The target was a four helix bundle protein from Phycisphaerales.

Target sequence: MGRLKAEFIDRVENFSHRVMDVAETLESQHRSWRIIDQMIGAGSSVGANVCESDEALSRKDFAKGLGIALKELGEARYWLRFVVRRRWLPSRRLDLLQKEAIEIKRILGAMVTRTNRNSKAVR

Starting antibody Fv, numbered sequentially along each chain: VH: QVQLLQGGAGLLKPSETLSLTCAVYGGFFEVNHFSWIRQPPGKGLEWIGEISRGGSAIYNPSLESRISISVDTSKNQVFLRVRFVTAADTAVYFCSGLLYSPKDYYGVMIWGQGTMVTVSS VL: DIVMTQSPLSLPVTPGEPASISCRSSQSLYTAFLGNLLVWYLQKPGQAPHLLIYLASKRFSGVPGRFSGSGSGTDFTLKISRVEVEDVGVYYCMQDLTDLLTFGQGTKLEIK

Predicted structure:
Amino acid sequence: MGRLKAEFIDRVENFSHRVMDVAETLESQHRSWRIIDQMIGAGSSVGANVCESDEALSRKDFAKGLGIALKELGEARYWLRFVVRRRWLPSRRLDLLQKEAIEIKRILGAMVTRTNRNSKAVR
Amino acid sequence: QVQLLQGGAGLLKPSETLSLTCAVYGGFFEVNHFSWIRQPPGKGLEWIGEISRGGSAIYNPSLESRISISVDTSKNQVFLRVRFVTAADTAVYFCSGLLYSPKDYYGVMIWGQGTMVTVSS
Amino acid sequence: DIVMTQSPLSLPVTPGEPASISCRSSQSLYTAFLGNLLVWYLQKPGQAPHLLIYLASKRFSGVPGRFSGSGSGTDFTLKISRVEVEDVGVYYCMQDLTDLLTFGQGTKLEIK
Repeated sequence: MGRLKAEFIDRVENFSHRVMDVAETLESQHRSWRIIDQMIGAGSSVGANVCESDEALSRKDFAKGLGIALKELGEARYWLRFVVRRRWLPSRRLDLLQKEAIEIKRILGAMVTRTNRNSKAVR
Repeated sequence: QVQLLQGGAGLLKPSETLSLTCAVYGGFFEVNHFSWIRQPPGKGLEWIGEISRGGSAIYNPSLESRISISVDTSKNQVFLRVRFVTAADTAVYFCSGLLYSPKDYYGVMIWGQGTMVTVSS
Repeated sequence: DIVMTQSPLSLPVTPGEPASISCRSSQSLYTAFLGNLLVWYLQKPGQAPHLLIYLASKRFSGVPGRFSGSGSGTDFTLKISRVEVEDVGVYYCMQDLTDLLTFGQGTKLEIK
């Protein structure tokens, strides 16, 4: 068993795939491949780092992995906001994905805080 | 259950400002986007514009110079103003909101009952 | 602007018989993210439009099973397998792909 609930891992993986679906939509609209590539990288890395952290051998490595996922999520959120401000896709079409990104951010942040607090208590 | 209830009825003279209110009941914060749509008598539907709950608005370019849409989160209300009305602005005006289905990552439009606005000739 | 074209514009039907309404868009409505961004509404006399079908083929909650949507890209169809008297009204397709939402002209379904 890993450090994370399977249901949460599935949620984050689904988020990463939904960002990939946005990137594919932008590709079919012939948008900038450089921006699409950055979006793919950030979006896929959220899921990848959460999955990697589930297998962490220490609390320190767990928190570090989640921290990386939070940074990648921040970048993915930036690119989703970029797409909306460019009006490449309507704000109403990305609203739910942006909301999910915020919820995942809050959950990951709470896990990092809890993990760091527990590390202090041991010390 | 989210419901949109429209206030007011309108008989206006040319050049006046149309002001409409849409009150949201049963979950204002579940709706992130609001729209206004109008329908002239016996005719089809024309989208006027939309606003996010955060206040970012986008308008139909044909009307943009004359319209404003705003939201007041403290009152759970959405507003439409149309300046310098003419007889061509006579229509039923609908507000709508996006009620999302999380399974599909898609917001569906729910509609208010409509407000008839008549601009005298 | 995406132009939405419905046919027929008038559709007299005998109760119990099927009905079919076509909607064509001037651009593809397909996205990888959400599928086909096409919506069907029914506006009954004296009422606001209400949702029948979203994402081209998904029935909204409470919509009778006799309603079905199909199509992809630029060509879409709403079917009513057996028309009932309460189905009278004007049917609109709407594209939901762009900021500027656009509607078809409407199809008036009447009992003959």

Nothing was measured at the bench, and every structure and outcome here came from computational prediction.

The first variant combined heavy S101Y, heavy D104V and light L37K. Heavy S101 and D104, in CDR-H3, had grazed target L96 and R18 respectively, and light L37, in CDR-L1, had rested against target R93. By the model's reckoning, this was a far weaker binder than the parent sequence. No reliable complex emerged. A lysine beside R93 could have caused repulsion, but the heavy changes may also have contributed.

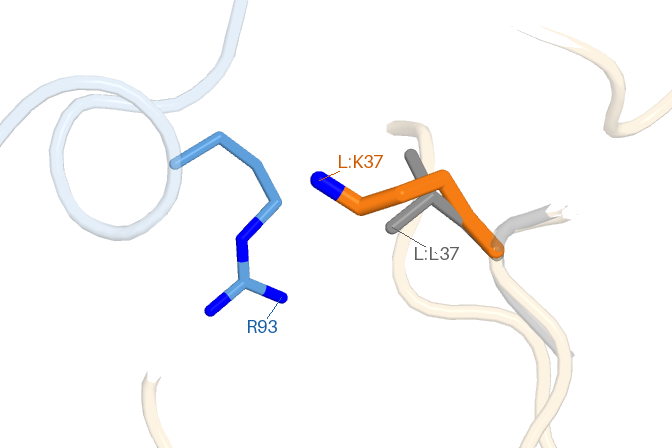
Light L37K is laid onto the parent pose near target R93, with the old side chain gray, the new one orange and the target blue. Each close-up shows one of several predicted models, with close polar atoms joined by dashes; the discussion ignores those that don't recur across predictions.

Light F33Y and L37S came next, both in CDR-L1. Light F33 had nestled among target R18, D21, V22, L94 and L97, while light L37 lay against target R93. With these applied, predicted binding strengthened, and both were kept. Light Y33 preserved the ring's packing and hydrogen-bonded to the backbone of target R93. Light S37 also bonded to R93, as did the backbones of light L34 and D96, although D96 lost its salt bridge to target R92. Better polar pairing around R93 probably helped, but neither change was isolated.

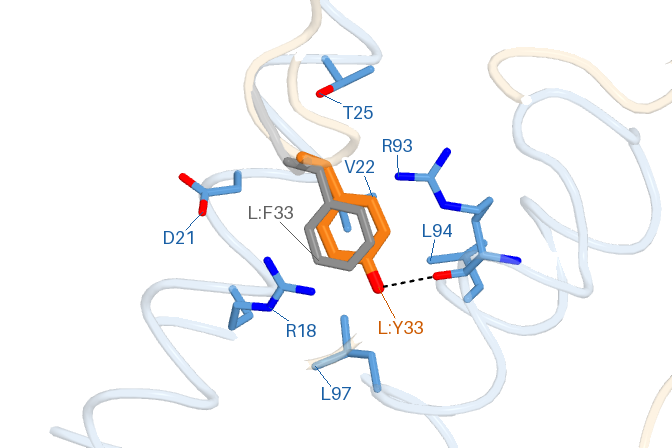
Light F33Y is shown with target R18, D21, V22, T25, R93, L94 and L97.

Heavy H33Y was joined by light L97M and T98Q. Heavy H33, in CDR-H1, had contacted target S91, R92 and D95, hydrogen-bonding to the last. In CDR-L3, light L97 had brushed target P90, R92 and R93, and the light T98 backbone had bonded to R92. So changed, the binder was predicted to engage the target more readily, and all three were carried forward. Heavy Y33 kept the packing and bonded to target S91 instead of D95, while the light positions made much the same contacts. The tyrosine was a plausible but unproven source of the gain.

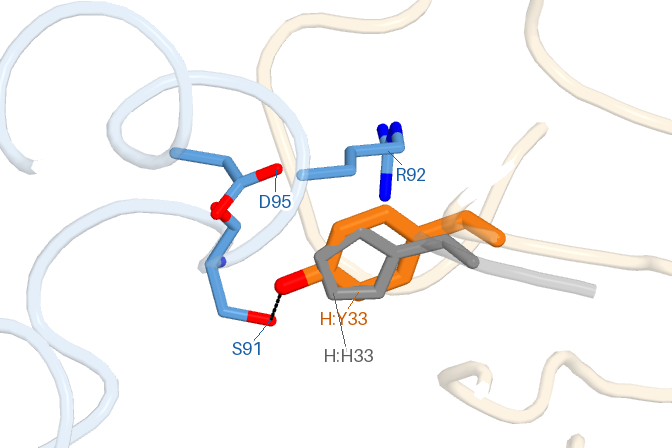
Heavy H33Y is shown with target S91, R92 and D95.

Light D99E lengthened a CDR-L3 acid that had formed a salt bridge with target R87 and a backbone hydrogen bond to target R92. In the model, this form gripped the target about as tightly, and the parent sequence stayed. Glutamate kept both bonds and leaned against the target loop at R87 and P90, while heavy I58 lost touch with R87. Either acid seemed adequate.

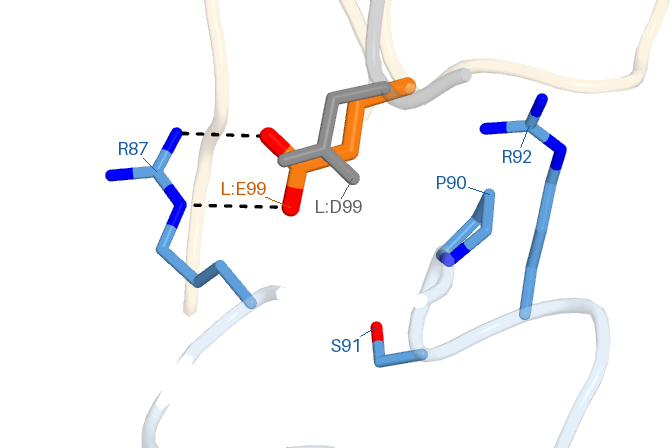
Light D99E is shown with target R87, P90, S91 and R92.

Heavy Y33H and light S37L restored starting residues, alongside light F60Y in CDR-L2. Heavy Y33 had hydrogen-bonded to target S91 and light S37 to target R93, while light F60 had no lasting contact. The sequence containing these was predicted to bind more loosely and was dropped. Heavy H33 returned to target D95, light L37 only skimmed target R93, and light Y60 stayed clear. Light L34 lost its hold on target L89 and its backbone bond to R93, though light D96 regained its R92 salt bridge. This suggested that at least one of the reverted positions mattered.

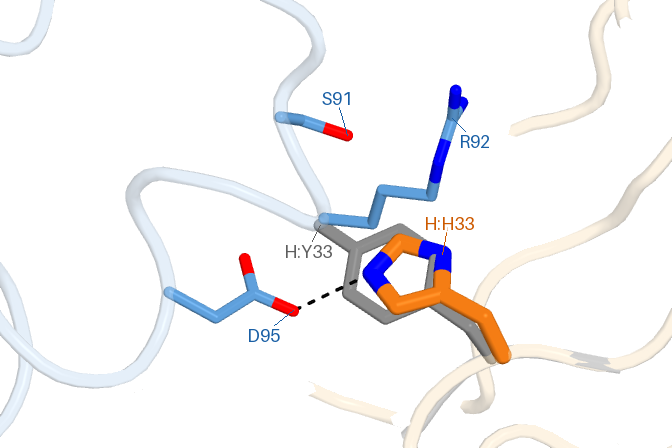
Heavy Y33H is shown with target S91, R92 and D95.

Heavy I58E put an acid in CDR-H2, where isoleucine had lain against target R87. With this change made, the binder was expected to bind about equally well, so it was not kept. Heavy E58 formed a salt bridge with R87, but light D99 lost its own. The arginine had apparently just traded partners.

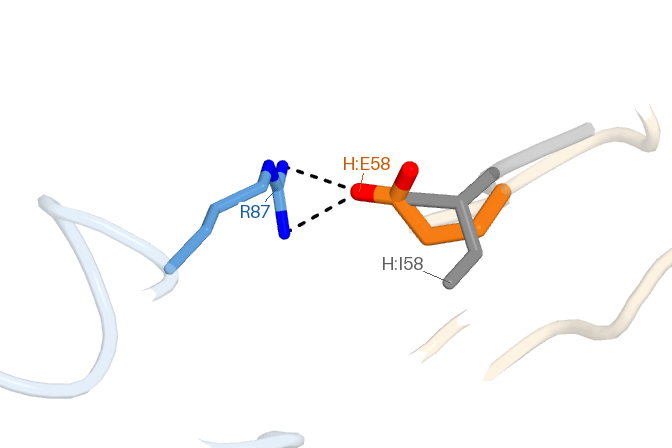
Heavy I58E is shown with target R87.

Heavy N32S shortened a CDR-H1 residue that had only glancing contact with target D95 and K99. By the model's reckoning, the variant was about as good a binder as the parent sequence, which was retained. Serine hydrogen-bonded to target K99, but a bond at the edge of the interface probably offered little advantage over water.

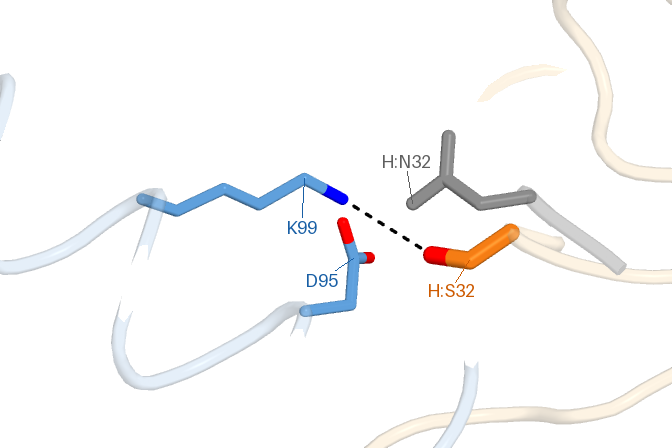
Heavy N32S is shown with target D95 and K99.

Heavy V31L enlarged a CDR-H1 side chain that had made no sustained contact with the target. When it was applied, predicted binding persisted essentially unchanged, and valine stayed. Leucine was likewise out of reach, which likely explained the indifference. Elsewhere, light D96 lost a backbone bond to target R92 without evident cost.

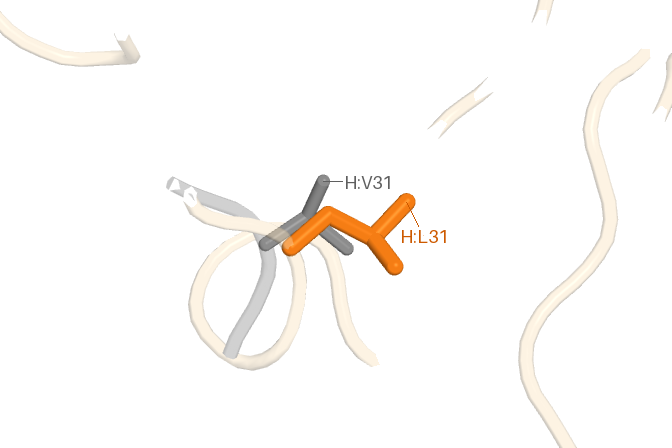
Heavy V31L is shown with no target residue close enough to draw.

Heavy Y100Q replaced a CDR-H3 tyrosine that had touched target D95 and L96 and hydrogen-bonded to D95 and the R92 backbone. Carrying glutamine, the binder was predicted to engage the target much as before, and the change was set aside. Heavy Q100 still bonded to target D95 and touched L96, so the ring and its bond to R92 appeared dispensable.

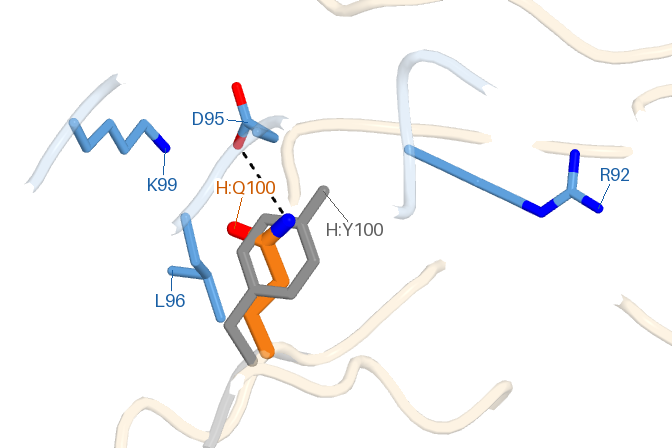
Heavy Y100Q is shown with target R92, D95, L96 and K99.

Light T31S removed a methyl group from a CDR-L1 residue that had sat against target T25. The serine form gripped the target more tightly in the prediction and became the parent sequence. Light S31 still lay against T25, so the contacts did not explain the gain. The smaller residue may have let the loop settle more comfortably.

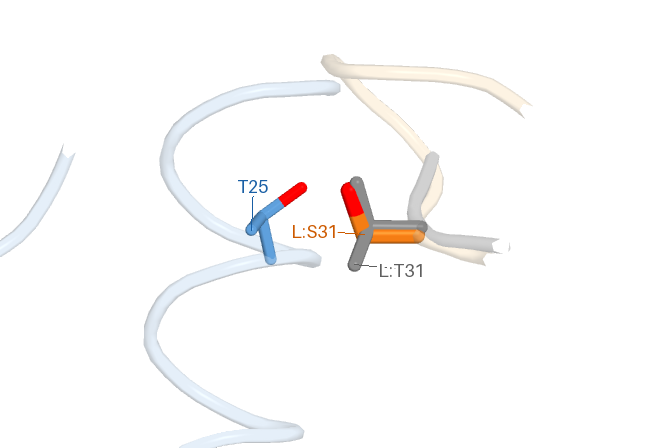
Light T31S is shown with target T25.

Heavy Y100R was paired with light D99K. Heavy Y100 had bonded to target D95 and the R92 backbone, and light D99 had held target R87 in a salt bridge. The sequence containing both was predicted to bind far more loosely and was discarded. The model could not place it with confidence. Reversing the charge opposite R87 was the likelier cause, though arginine at heavy 100, near target R92 and K99, could also have been costly.

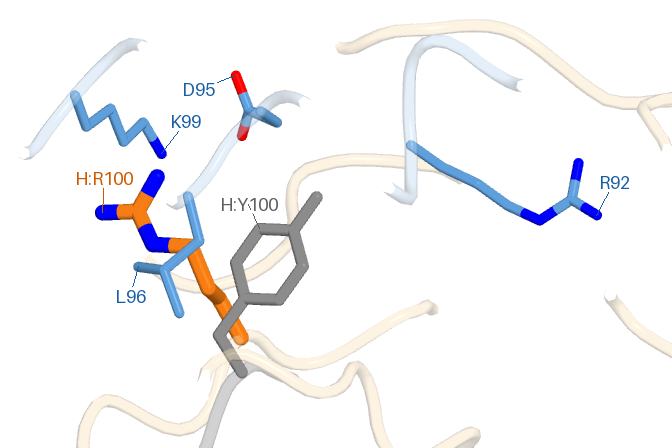
Heavy Y100R is laid onto the parent pose near target R92, D95, L96 and K99.

Light L34E and D96G were made together. Light L34, in CDR-L1, had contacted target L89 and R93. Light D96, in CDR-L3, had formed a salt bridge with R93 and backbone bonds to R92 and R93. With both made, the binder was expected to bind far worse, and neither was kept. Light E34 took over the salt bridge but lost target L89, and light G96 bonded only to target R92. Light S31, Y33 and M97 gained contacts with target R93, while heavy Y106 and light S37 lost theirs. The arrangement around this arginine seemed to matter more than simply supplying an acid.

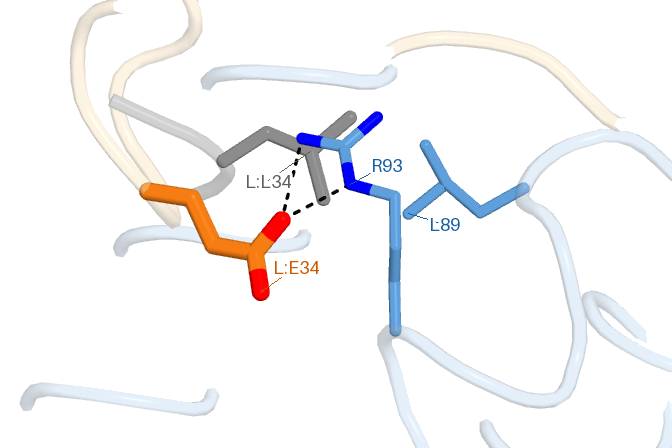
Light L34E is shown with target L89 and R93.

Light Y33R replaced the ring that had lain among target R18, D21, V22, L94 and L97 and bonded to the R93 backbone. By the model's reckoning, this variant was a far weaker binder, and the parent sequence stood. It yielded no trustworthy binding geometry. Arginine probably suited this partly hydrophobic pocket poorly, and its charge would have been close to target R18 and R93.

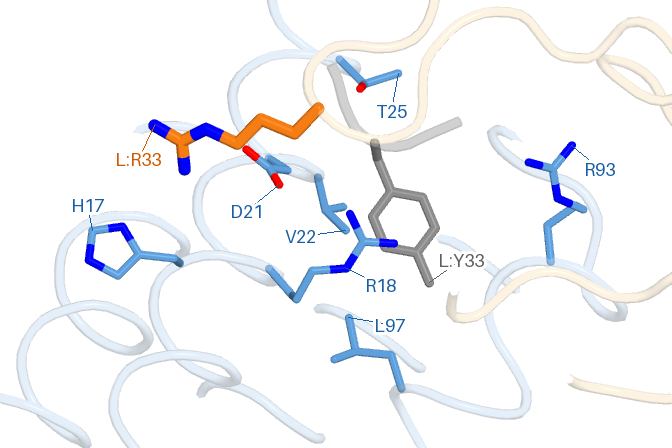
Light Y33R is laid onto the parent pose among target H17, R18, D21, V22, T25, R93 and L97.

Heavy Y100D substituted an acid for the tyrosine that had bonded to target D95 and the R92 backbone. When it was applied, predicted binding held about steady, and tyrosine was retained. Heavy D100 touched target L96 and sat near the like-charged D95, while light Y33 gained a backbone bond to target R18 and light D96 lost one to R92. Nearby basic residues may have softened the repulsion. As with glutamine, the ring appeared unnecessary.

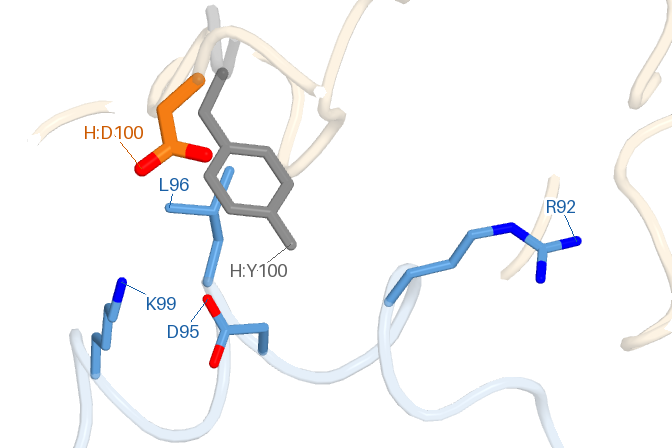
Heavy Y100D is shown with target R92, D95, L96 and K99.

Heavy E50Q neutralized a CDR-H2 acid that had formed a salt bridge with target R92. With the amide, the binder was predicted to engage the target about as before, and the change was not adopted. Heavy Q50 hydrogen-bonded to R92, although heavy Y33 and light D96 lost bonds to target S91 and R92 respectively. A neutral polar partner apparently sufficed.

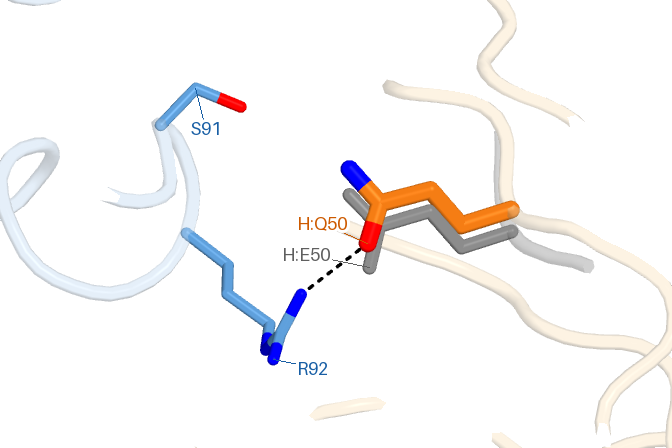
Heavy E50Q is shown with target S91 and R92.

The best design carried heavy H33Y and light T31S, F33Y, L37S, L97M and T98Q. It had a confidently modelled interface and was predicted to bind far better than the start.

Final sequence: VH: QVQLLQGGAGLLKPSETLSLTCAVYGGFFEVNYFSWIRQPPGKGLEWIGEISRGGSAIYNPSLESRISISVDTSKNQVFLRVRFVTAADTAVYFCSGLLYSPKDYYGVMIWGQGTMVTVSS VL: DIVMTQSPLSLPVTPGEPASISCRSSQSLYSAYLGNSLVWYLQKPGQAPHLLIYLASKRFSGVPGRFSGSGSGTDFTLKISRVEVEDVGVYYCMQDMQDLLTFGQGTKLEIK

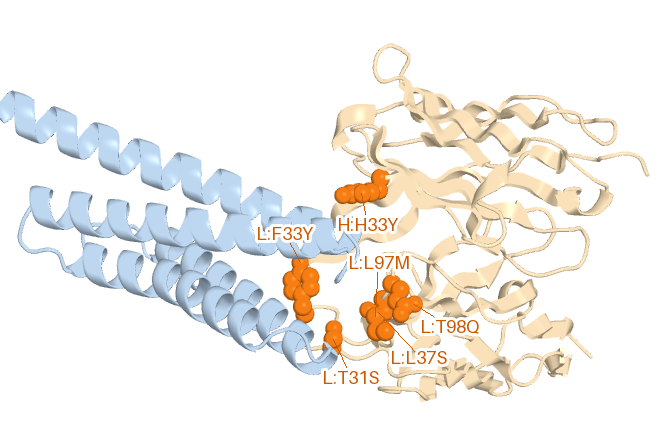
The final complex is shown with the target pale blue, the binder pale orange and the changed side chains as orange spheres.

Overall, the predictions favored a binder built around target R92 and R93 and the neighboring pocket of R18, D21, V22, L94 and L97. That pocket suited an aromatic ring at light 33, with a small serine at light 31 beside target T25. Target R93 was best served by light L34, a hydroxyl at light 37 and an acid at light 96, though these were only tested in combinations. Target R92 accepted an acid or amide at heavy 50, with a tyrosine at heavy 33 reaching target S91. Target R87 paired with an acid at light 99, and another at heavy 58 added nothing. Heavy 31, 32 and 100 tolerated the single changes tried without improving.

The predictions argued against disturbing the residues around target R93 and against bringing positive charge to this arginine-rich face. Every variant that introduced lysine or arginine was predicted to bind far worse, although only light Y33R tested this alone.